# Side-chain substitutions in a nanobody against a Paenibacillaceae tetratricopeptide repeat protein

A tyrosine on one of the target's helices was the most distinctive residue of the site, with side chains from all three CDRs of the starting nanobody gathered around it. The target was a tetratricopeptide repeat protein from Paenibacillaceae. All structures and outcomes described here were computed rather than measured, with binding predicted from how a model scored each interface.

Target sequence: MANDKQKKPLEEVKKLHAKGVDGDKKAAKNANEKLAKLREAEPSDALIEAYYGSSLALLARDAAKPLEKADKAQEGLDALNRAVKLDPGHKEIRLLRANVCVRLPESYFQCSRTAIEDFTFLLDRYKENSSYLSHKQVSEILRQLSTAYQNAGNPAEASAVLQRLAQHKSAKK

Starting nanobody: DVQLQESGGGLVQAGGSLRLSCAASGSTLSDYASGWWRQAPGKEREFVARILGNRNIVLADSVKGRFTISIDSAENTLALQMNRLKPEDTAVYYCFAFEDYEYWGQGTQVTVSS

Structure prediction before any mutation:
């Protein structure tokens, strides 16, 4: 009973967060508000911290003013970095940080290296254990890794990753 | 429509100083996130400095203590003061600003002779 009472609120907030990722601004705001409360109650929970950081990045995407966009995105990135420090091996946390970093403007945030690190971490785990990621997840990670290399100004590595993606897609699952 | 134009580049001896300016039109720089990147021949582009509304300044480790970044609100210009220049600072310097889109200048050459 005690073990279950805090998992249900996070699972409900993950659904709101997913809607927010798809463009639902009200869901993004609602997810952030609920995550702020969960974070207050469990300040050392790495996964809550990561979702809180990701929800701040959604609010930055949706903000109208440039200063607010930059402040919220930085706060979100800082929370994601804290979450990885708390639990460096967590698959979902690495995915959350990588997906935020690959979408942030490289000129201001310089976090394409972080996206490359996290996607590479995930792909290395997949190489050690092929059940770590689904075929579809590997395809998406390779595509996003190529984008991260492009954002970092490394078109040769981006092209090499796209070749890996093509080989992966031709491999049967 | 935001447009950015760099100026102030040139040739300088090692240990010297230059001040780069980035003039903005179509925007008020104090409302934007902005900064500088550089690219030396044959090298990847490199972050130099960023500023958020004349506060929240970050400098690359390679330039800390030598470079300062600021916004002149009256002139609507972004400045990069470069002191104690080294040959490795030789590059084309680009200013940027962003809101929903990233805006870049065309660049200004800085050459530091040994």
């Amino acid at each position: 009973m005690a073990n279950d009472k805090q998992k249900k609120p996070l699972e409900e907030v993950k659904k709101l967060h997913a809607k927010g990722v798809d463009g639902d601004k009200k869901a993004a705001k609602n997810a952030n508000e609920k995550l702020a409360k969960l974070r207050e109650a469990e300040p050392s929970d790495a996964l809550i911290e990561a979702y809180y950081g990701s929800s701040l990045a959604l609010l930055a995407r949706d903000a109208a003013k440039p200063l607010e966009k930059a402040d919220k995105a930085q706060e979100g990135l800082d929370a994601l970095n804290r979450a990885v420090k708390l639990d460096p091996g967590h698959k979902e946390i690495r995915l959350l940080r990588a997906n935020v970093c690959v979408r942030l403007p490289e000129s201001y945030f310089q976090c394409s290296r972080t996206a490359i690190e996290d996607f590479t971490f995930l792909l290395d785990r997949y190489k050690e254990n092929s059940s770590y990621l689904s075929h579809k997840q590997v395809s998406e990670i390779l595509r996003q890794l190529s984008t991260a290399y492009q954002n970092a100004g490394n078109p040769a590595e981006a092209s090499a990753v796209l070749q890996r993606l093509a080989q992966h897609k031709s491999a049967k699952k | 429509d935001v447009q950015l134009q760099e100026s102030g580049g040139g040739l300088v001896q090692a240990g010297g100083s230059l001040r780069l300016s980035c003039a903005a039109s179509g925007s008020t720089l104090s409302d934007y996130a902005s900064g500088w990147w550089r690219q030396a021949p044959g090298k990847e582009r490199e972050f130099v400095a960023r500023i958020l509304g004349n506060r929240n300044i970050v400098l690359a480790d390679s330039v800390k203590g030598r470079f300062t970044i600021s916004i002149d609100s009256a002139e609507n210009t972004l400045a990069l003061q470069m002191n104690r220049l080294k040959p490795e600072d030789t590059a084309v310097y680009y200013c940027f600003a962003f809101e929903d889109y990233e805006y870049w200048g065309q660049g200004t050459q800085v050459t530091v002779s040994s």

Residues are numbered sequentially along each chain, without an antibody numbering scheme. In the starting model, that tyrosine, target Tyr108, lay against binder Ala33, Arg50, Phe96 and Phe98. The nanobody's framework residues Trp37, Phe47 and Trp104 together covered the neighbouring target residues Glu106, Ser107 and Gln110. A second helical stretch of the target, from Pro66 to Gln74, met CDR2 and CDR3. Each mutant was built on, and compared with, the best design up to that point, here called the current lead.

## Tyrosine in place of Arg55

The mutant with tyrosine in place of Arg55 scored below the starting design. This CDR2 arginine had formed a salt bridge with target Asp71. Tyrosine is neutral and cannot balance a carboxylate, which probably accounted for the loss, although the mutant could not be placed reliably on the target. Arg55 was retained.

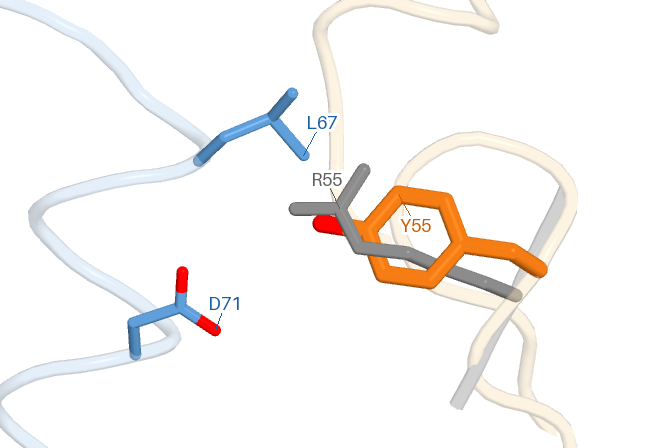
Tyrosine (orange) in place of binder Arg55 (gray), with target Leu67 and Asp71 in blue. Throughout, dashed lines are the polar contacts of just the one model drawn; the description keeps to bonds found in a majority of the models.

## Leucine in place of Arg50

Leucine in place of Arg50 was predicted to be very harmful. From CDR2, the arginine had rested against target Tyr108 and made hydrogen bonds to that residue's backbone and to target Gln74. The model gave no dependable arrangement for the mutant. Leucine is shorter and has no side-chain donor, so the result suggested that hydrophobic contact alone was insufficient here.

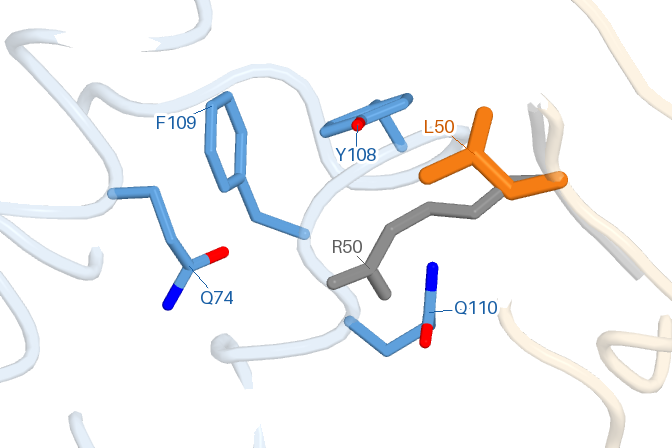
Leucine in place of Arg50, overlaid on the earlier design's pose, with target Gln74, Tyr108, Phe109 and Gln110.

## Lysine in place of Phe98 and serine in place of Asp100

A double mutant in CDR3, with lysine in place of Phe98 and serine in place of Asp100, ranked far lower than the current lead. Phe98 had covered a nonpolar patch formed by target Pro105, Tyr108 and Phe109, while Asp100 had paired with target Lys69. Bringing a charge onto that patch may have been costly, as may losing the salt bridge. With simultaneous substitutions and an uncertain structure, neither could be singled out.

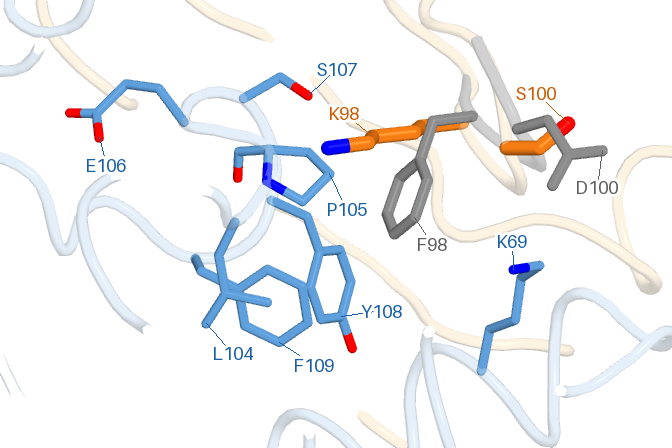
Lysine in place of Phe98 and serine in place of Asp100, overlaid on the earlier design's pose, with target Lys69 and Leu104 through Phe109.

## Threonine in place of Arg50 and arginine in place of Glu99

Threonine in place of Arg50, together with arginine in place of Glu99, was computed to be unfavorable. Threonine was probably too short to reproduce the hydrogen bonds from Arg50 to target Gln74 and Tyr108. The other substitution reversed the charge of a CDR3 residue that had leaned on target Pro66. No trustworthy complex emerged, and the share of each change remained unknown.

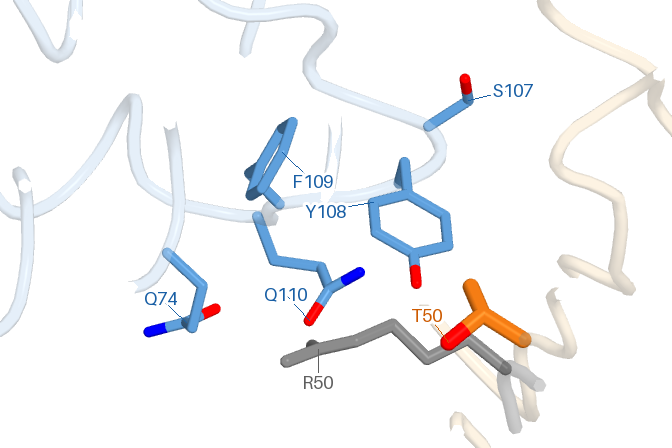
Threonine in place of Arg50, with target Gln74 and Ser107 through Gln110.

## Tryptophan in place of Phe96

With tryptophan in place of Phe96, the nanobody was far inferior by the score. The CDR3 phenylalanine had sat against target Ser107 and Tyr108, in the middle of the site. Tryptophan preserved aromatic character, but its fused rings may not have fitted the same space. The mutant's own contacts could not be established.

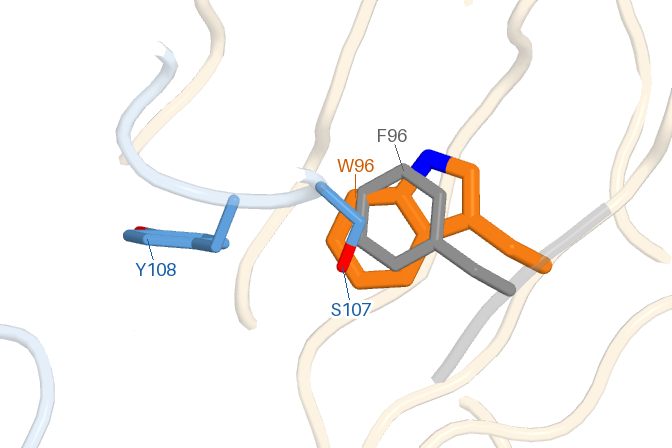
Tryptophan in place of Phe96, beside target Ser107 and Tyr108.

## Leucine in place of Asp31 and methionine in place of Arg50

Combining leucine in place of Asp31 with methionine in place of Arg50 gave a mutant that ranked lower. Asp31, in CDR1, had only grazed target Pro66 and Leu67, whereas Arg50 had been closely engaged. Methionine is long and flexible but lacks arginine's hydrogen-bond donors. That was a plausible cause, though the binding mode was unresolved and an effect of Leu31 could not be excluded.

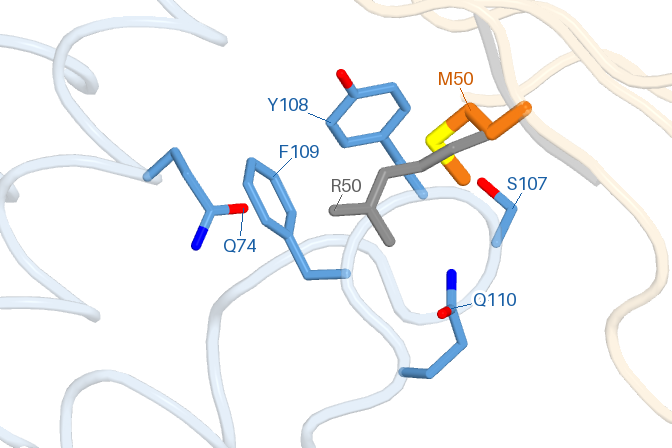
Methionine in place of Arg50, superimposed on the earlier design's pose, with target Gln74 and Ser107 through Gln110.

## Threonine in place of Asp100

Threonine in place of Asp100 was predicted to be harmless, scoring about level with the current lead. The salt bridge to target Lys69 gave way to a glancing contact at no evident cost, perhaps because solvent competed for those charges. By inference, Lys98 became the likelier source of the earlier loss in the CDR3 double mutant. The threonine was not carried forward.

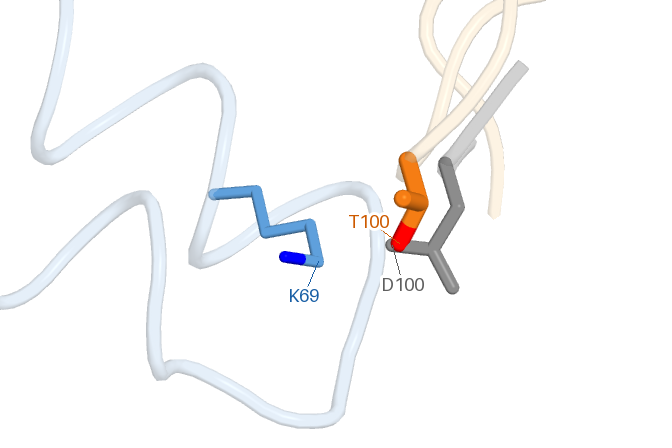
Threonine in place of Asp100, with target Lys69.

## Histidine in place of Phe96

The mutant carrying histidine in place of Phe96 scored far below the current lead. A smaller, polar ring replaced the phenyl group that had met target Ser107 and Tyr108, and the model settled on no convincing complex. Taken with the tryptophan result, this suggested that both the size and the nonpolar character of phenylalanine mattered.

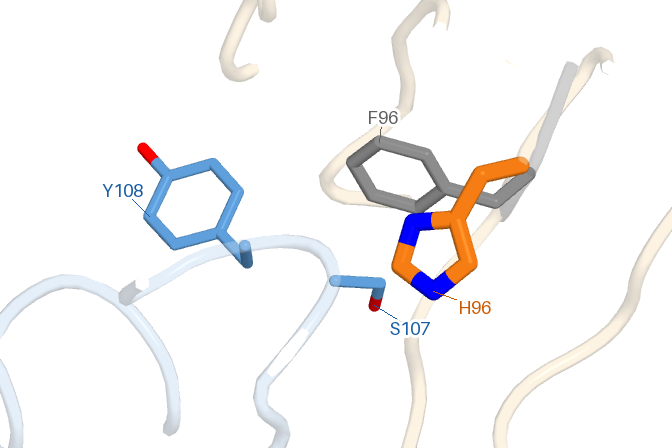
Histidine in place of Phe96, laid over the earlier design's pose, with target Ser107 and Tyr108.

## Threonine in place of Gly53

Threonine in place of Gly53 was computed to be unfavorable. This CDR2 glycine had made only marginal contact with target Leu67, and the mutant's placement was uncertain, so contacts did not explain the result. A branched residue may have disturbed a loop conformation that glycine allowed. The starting design remained the current lead.

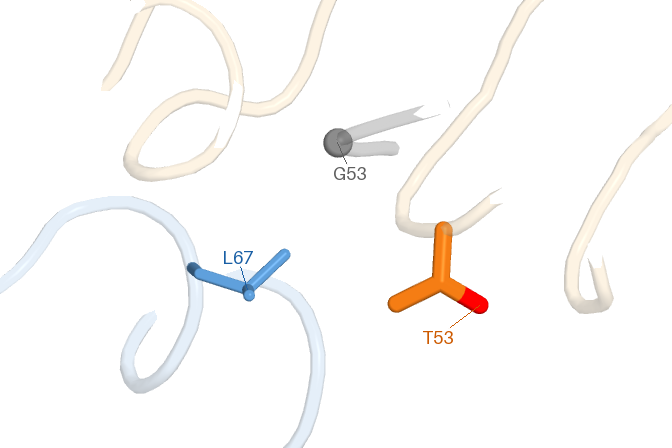
Threonine in place of Gly53, with target Leu67.

## Leucine in place of Phe98

Leucine in place of Phe98 ranked higher, and this mutant became the current lead. Leucine kept the contact with target Pro105 but gave up those with Tyr108 and Phe109. Elsewhere, binder Leu52 came against target Tyr108, binder Asn56 formed a hydrogen bond to target Asp71, and binder Glu102 settled against target Ser107. A smaller side chain that was still nonpolar may have let the surrounding loops fit more closely.

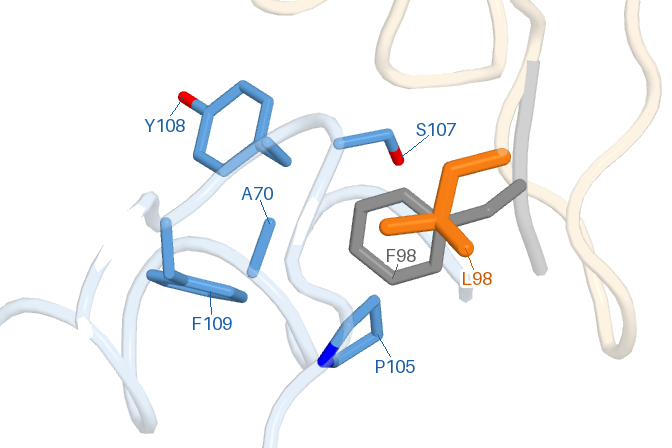
Leucine in place of Phe98, with target Ala70, Pro105, Ser107, Tyr108 and Phe109.

## Valine in place of Tyr32

Added to the Leu98 design, valine in place of Tyr32 was predicted to be helpful and was kept. Both the old and the new CDR1 side chain lay against target Pro66, so a compact aliphatic group sufficed for that contact. The hydrogen bonds from binder Arg50 to target Gln74 and from binder Asn56 to target Asp71 disappeared. The contacts therefore offered no clear reason for the gain.

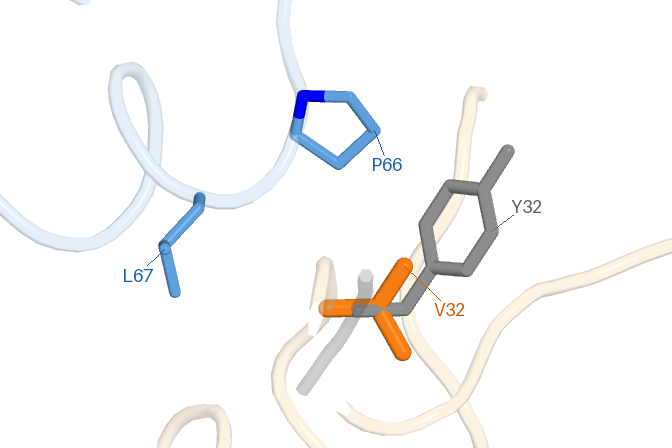
Valine in place of Tyr32, with target Pro66 and Leu67.

## Methionine in place of Ala33

Methionine in place of Ala33 scored far below the current lead. Alanine had touched target Tyr108, and the longer CDR1 side chain also reached target Ala70. Binder Arg45 gained a hydrogen bond to the backbone of target Asn151, and binder Arg50 gained bonds to target Gln74 and Gln110 while losing one to Tyr108. Meanwhile, binder Val32 left target Pro66, and the salt bridge from binder Arg55 to target Asp71 broke. In this background, the added bulk seemed to displace contacts worth more than those it created. The mutant was set aside.

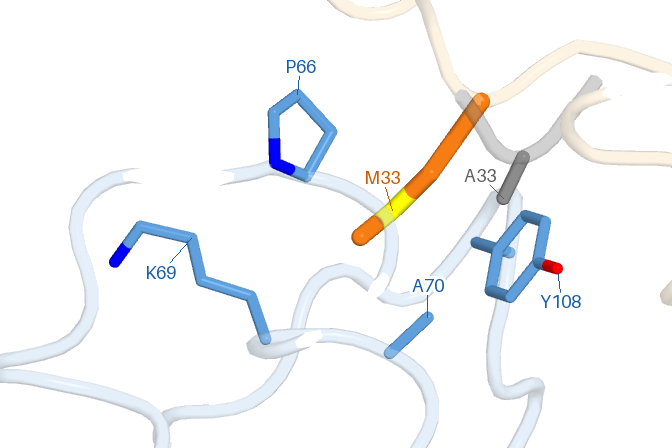
Methionine in place of Ala33, with target Pro66, Lys69, Ala70 and Tyr108.

## Methionine in place of Ala33 and proline in place of Ile57

Methionine in place of Ala33, paired with proline in place of Ile57, was superior by the score, and both substitutions entered the current lead. Met33 now spanned target Pro66, Ala70 and Tyr108, and the contacts of binder Val32 and Arg55 survived. Binder Arg50 gained a hydrogen bond to target Gln110 and lost one to Tyr108, though it still held that residue's backbone. Packing was lost between binder Leu52 and target Tyr108, and between binder Glu102 and target Pro105.

Neither isoleucine nor proline at position 57 made lasting contact with the target, yet proline was the only difference from the preceding mutant. It may have shaped CDR2 so that methionine could be accommodated. Proline was not tested with Ala33, so its effect alone was unknown.

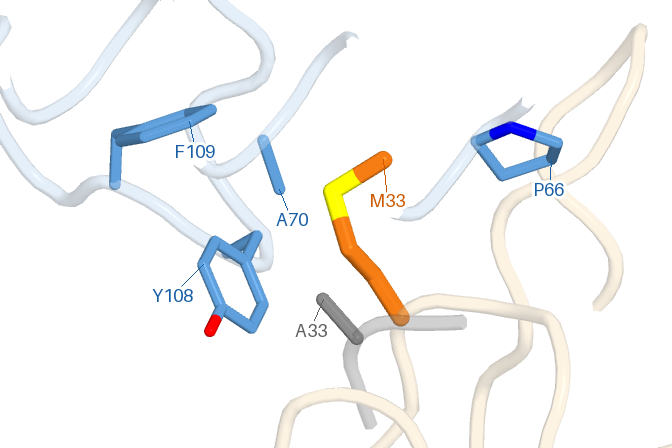
Methionine in place of Ala33 in the double mutant, with target Pro66, Ala70, Tyr108 and Phe109.

## Tyrosine in place of Arg50

Tyrosine in place of Arg50 was computed to be strongly unfavorable. In the current lead, arginine lay along target Tyr108 and bonded to its backbone and to target Gln110. The mutant yielded no reliable geometry. Like leucine, threonine and methionine, tyrosine presumably could not supply arginine's combination of flexible reach and multiple donors.

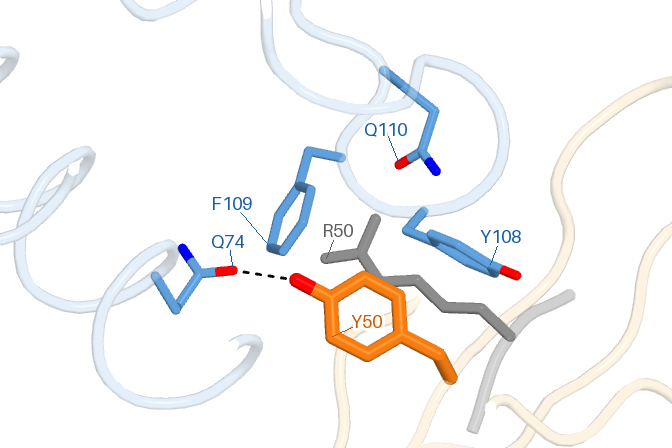
Tyrosine in place of Arg50, with target Gln74, Tyr108, Phe109 and Gln110.

## Tyrosine in place of Phe96

The mutant with tyrosine in place of Phe96 ranked far lower than the current lead. Its ring still met target Ser107 and Tyr108, it added a hydrogen bond to the Ser107 backbone, and binder Met33 gained contact with target Phe109. These contacts did not account for the drop. Burying a hydroxyl may have cost more than the new bond repaid, consistent with a position suited to a plain phenyl ring.

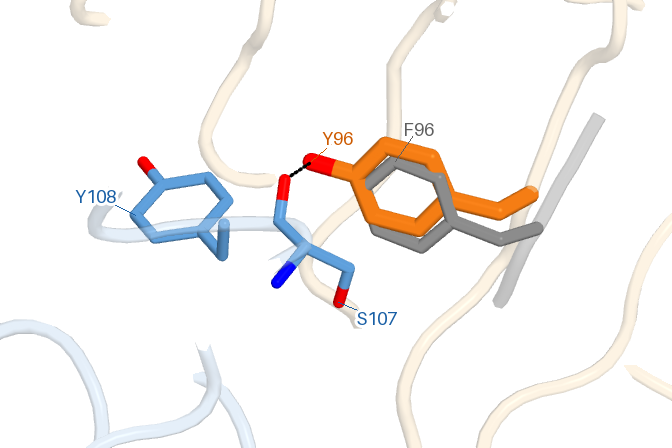
Tyrosine in place of Phe96, with target Ser107 and Tyr108.

## The resulting design and the target's preferences

The best design carried valine in place of Tyr32, methionine in place of Ala33, proline in place of Ile57 and leucine in place of Phe98. It ranked far higher than the start, and its interface was predicted with moderate confidence.

Final nanobody: DVQLQESGGGLVQAGGSLRLSCAASGSTLSDVMSGWWRQAPGKEREFVARILGNRNPVLADSVKGRFTISIDSAENTLALQMNRLKPEDTAVYYCFALEDYEYWGQGTQVTVSS

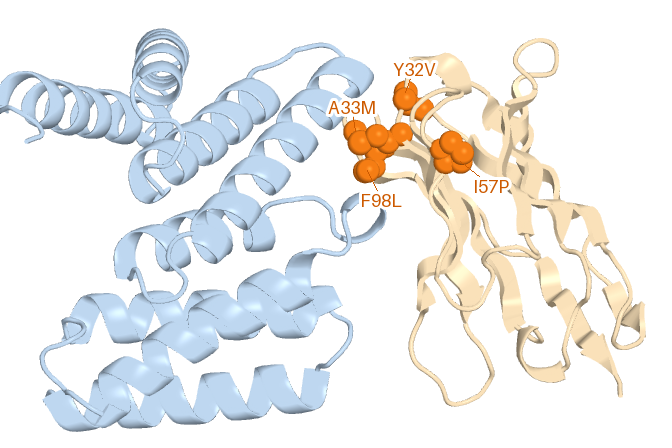
The whole final complex, with the target in pale blue, the binder in pale orange and the side chains that differ from the start as orange spheres.

The predictions favored a binder that held target Ser107, Tyr108 and Gln110 with phenylalanine at position 96 and arginine at 50, and that met target Asp71 with arginine at 55. Binder Trp37, Phe47, Glu102 and Trp104 supported the central contacts, Leu52 covered target Leu67 and Ala70, and Glu44 touched target Gly153, although none of these was varied. Around this core, the model preferred nonpolar side chains of suitable size: leucine at 98 against target Pro105, valine at 32 against target Pro66, and methionine at 33 between the helices, the last only when accompanied by proline at 57. The charge at binder position 100 appeared dispensable.

The predictions argued against replacing Arg50 or Arg55, putting a larger or more polar ring at 96, introducing threonine at 53 and, less certainly, placing a charge at 98. Additional hydrogen bonds were a poor guide to predicted binding at this site, where the fit of each side chain among its neighbours seemed to matter more.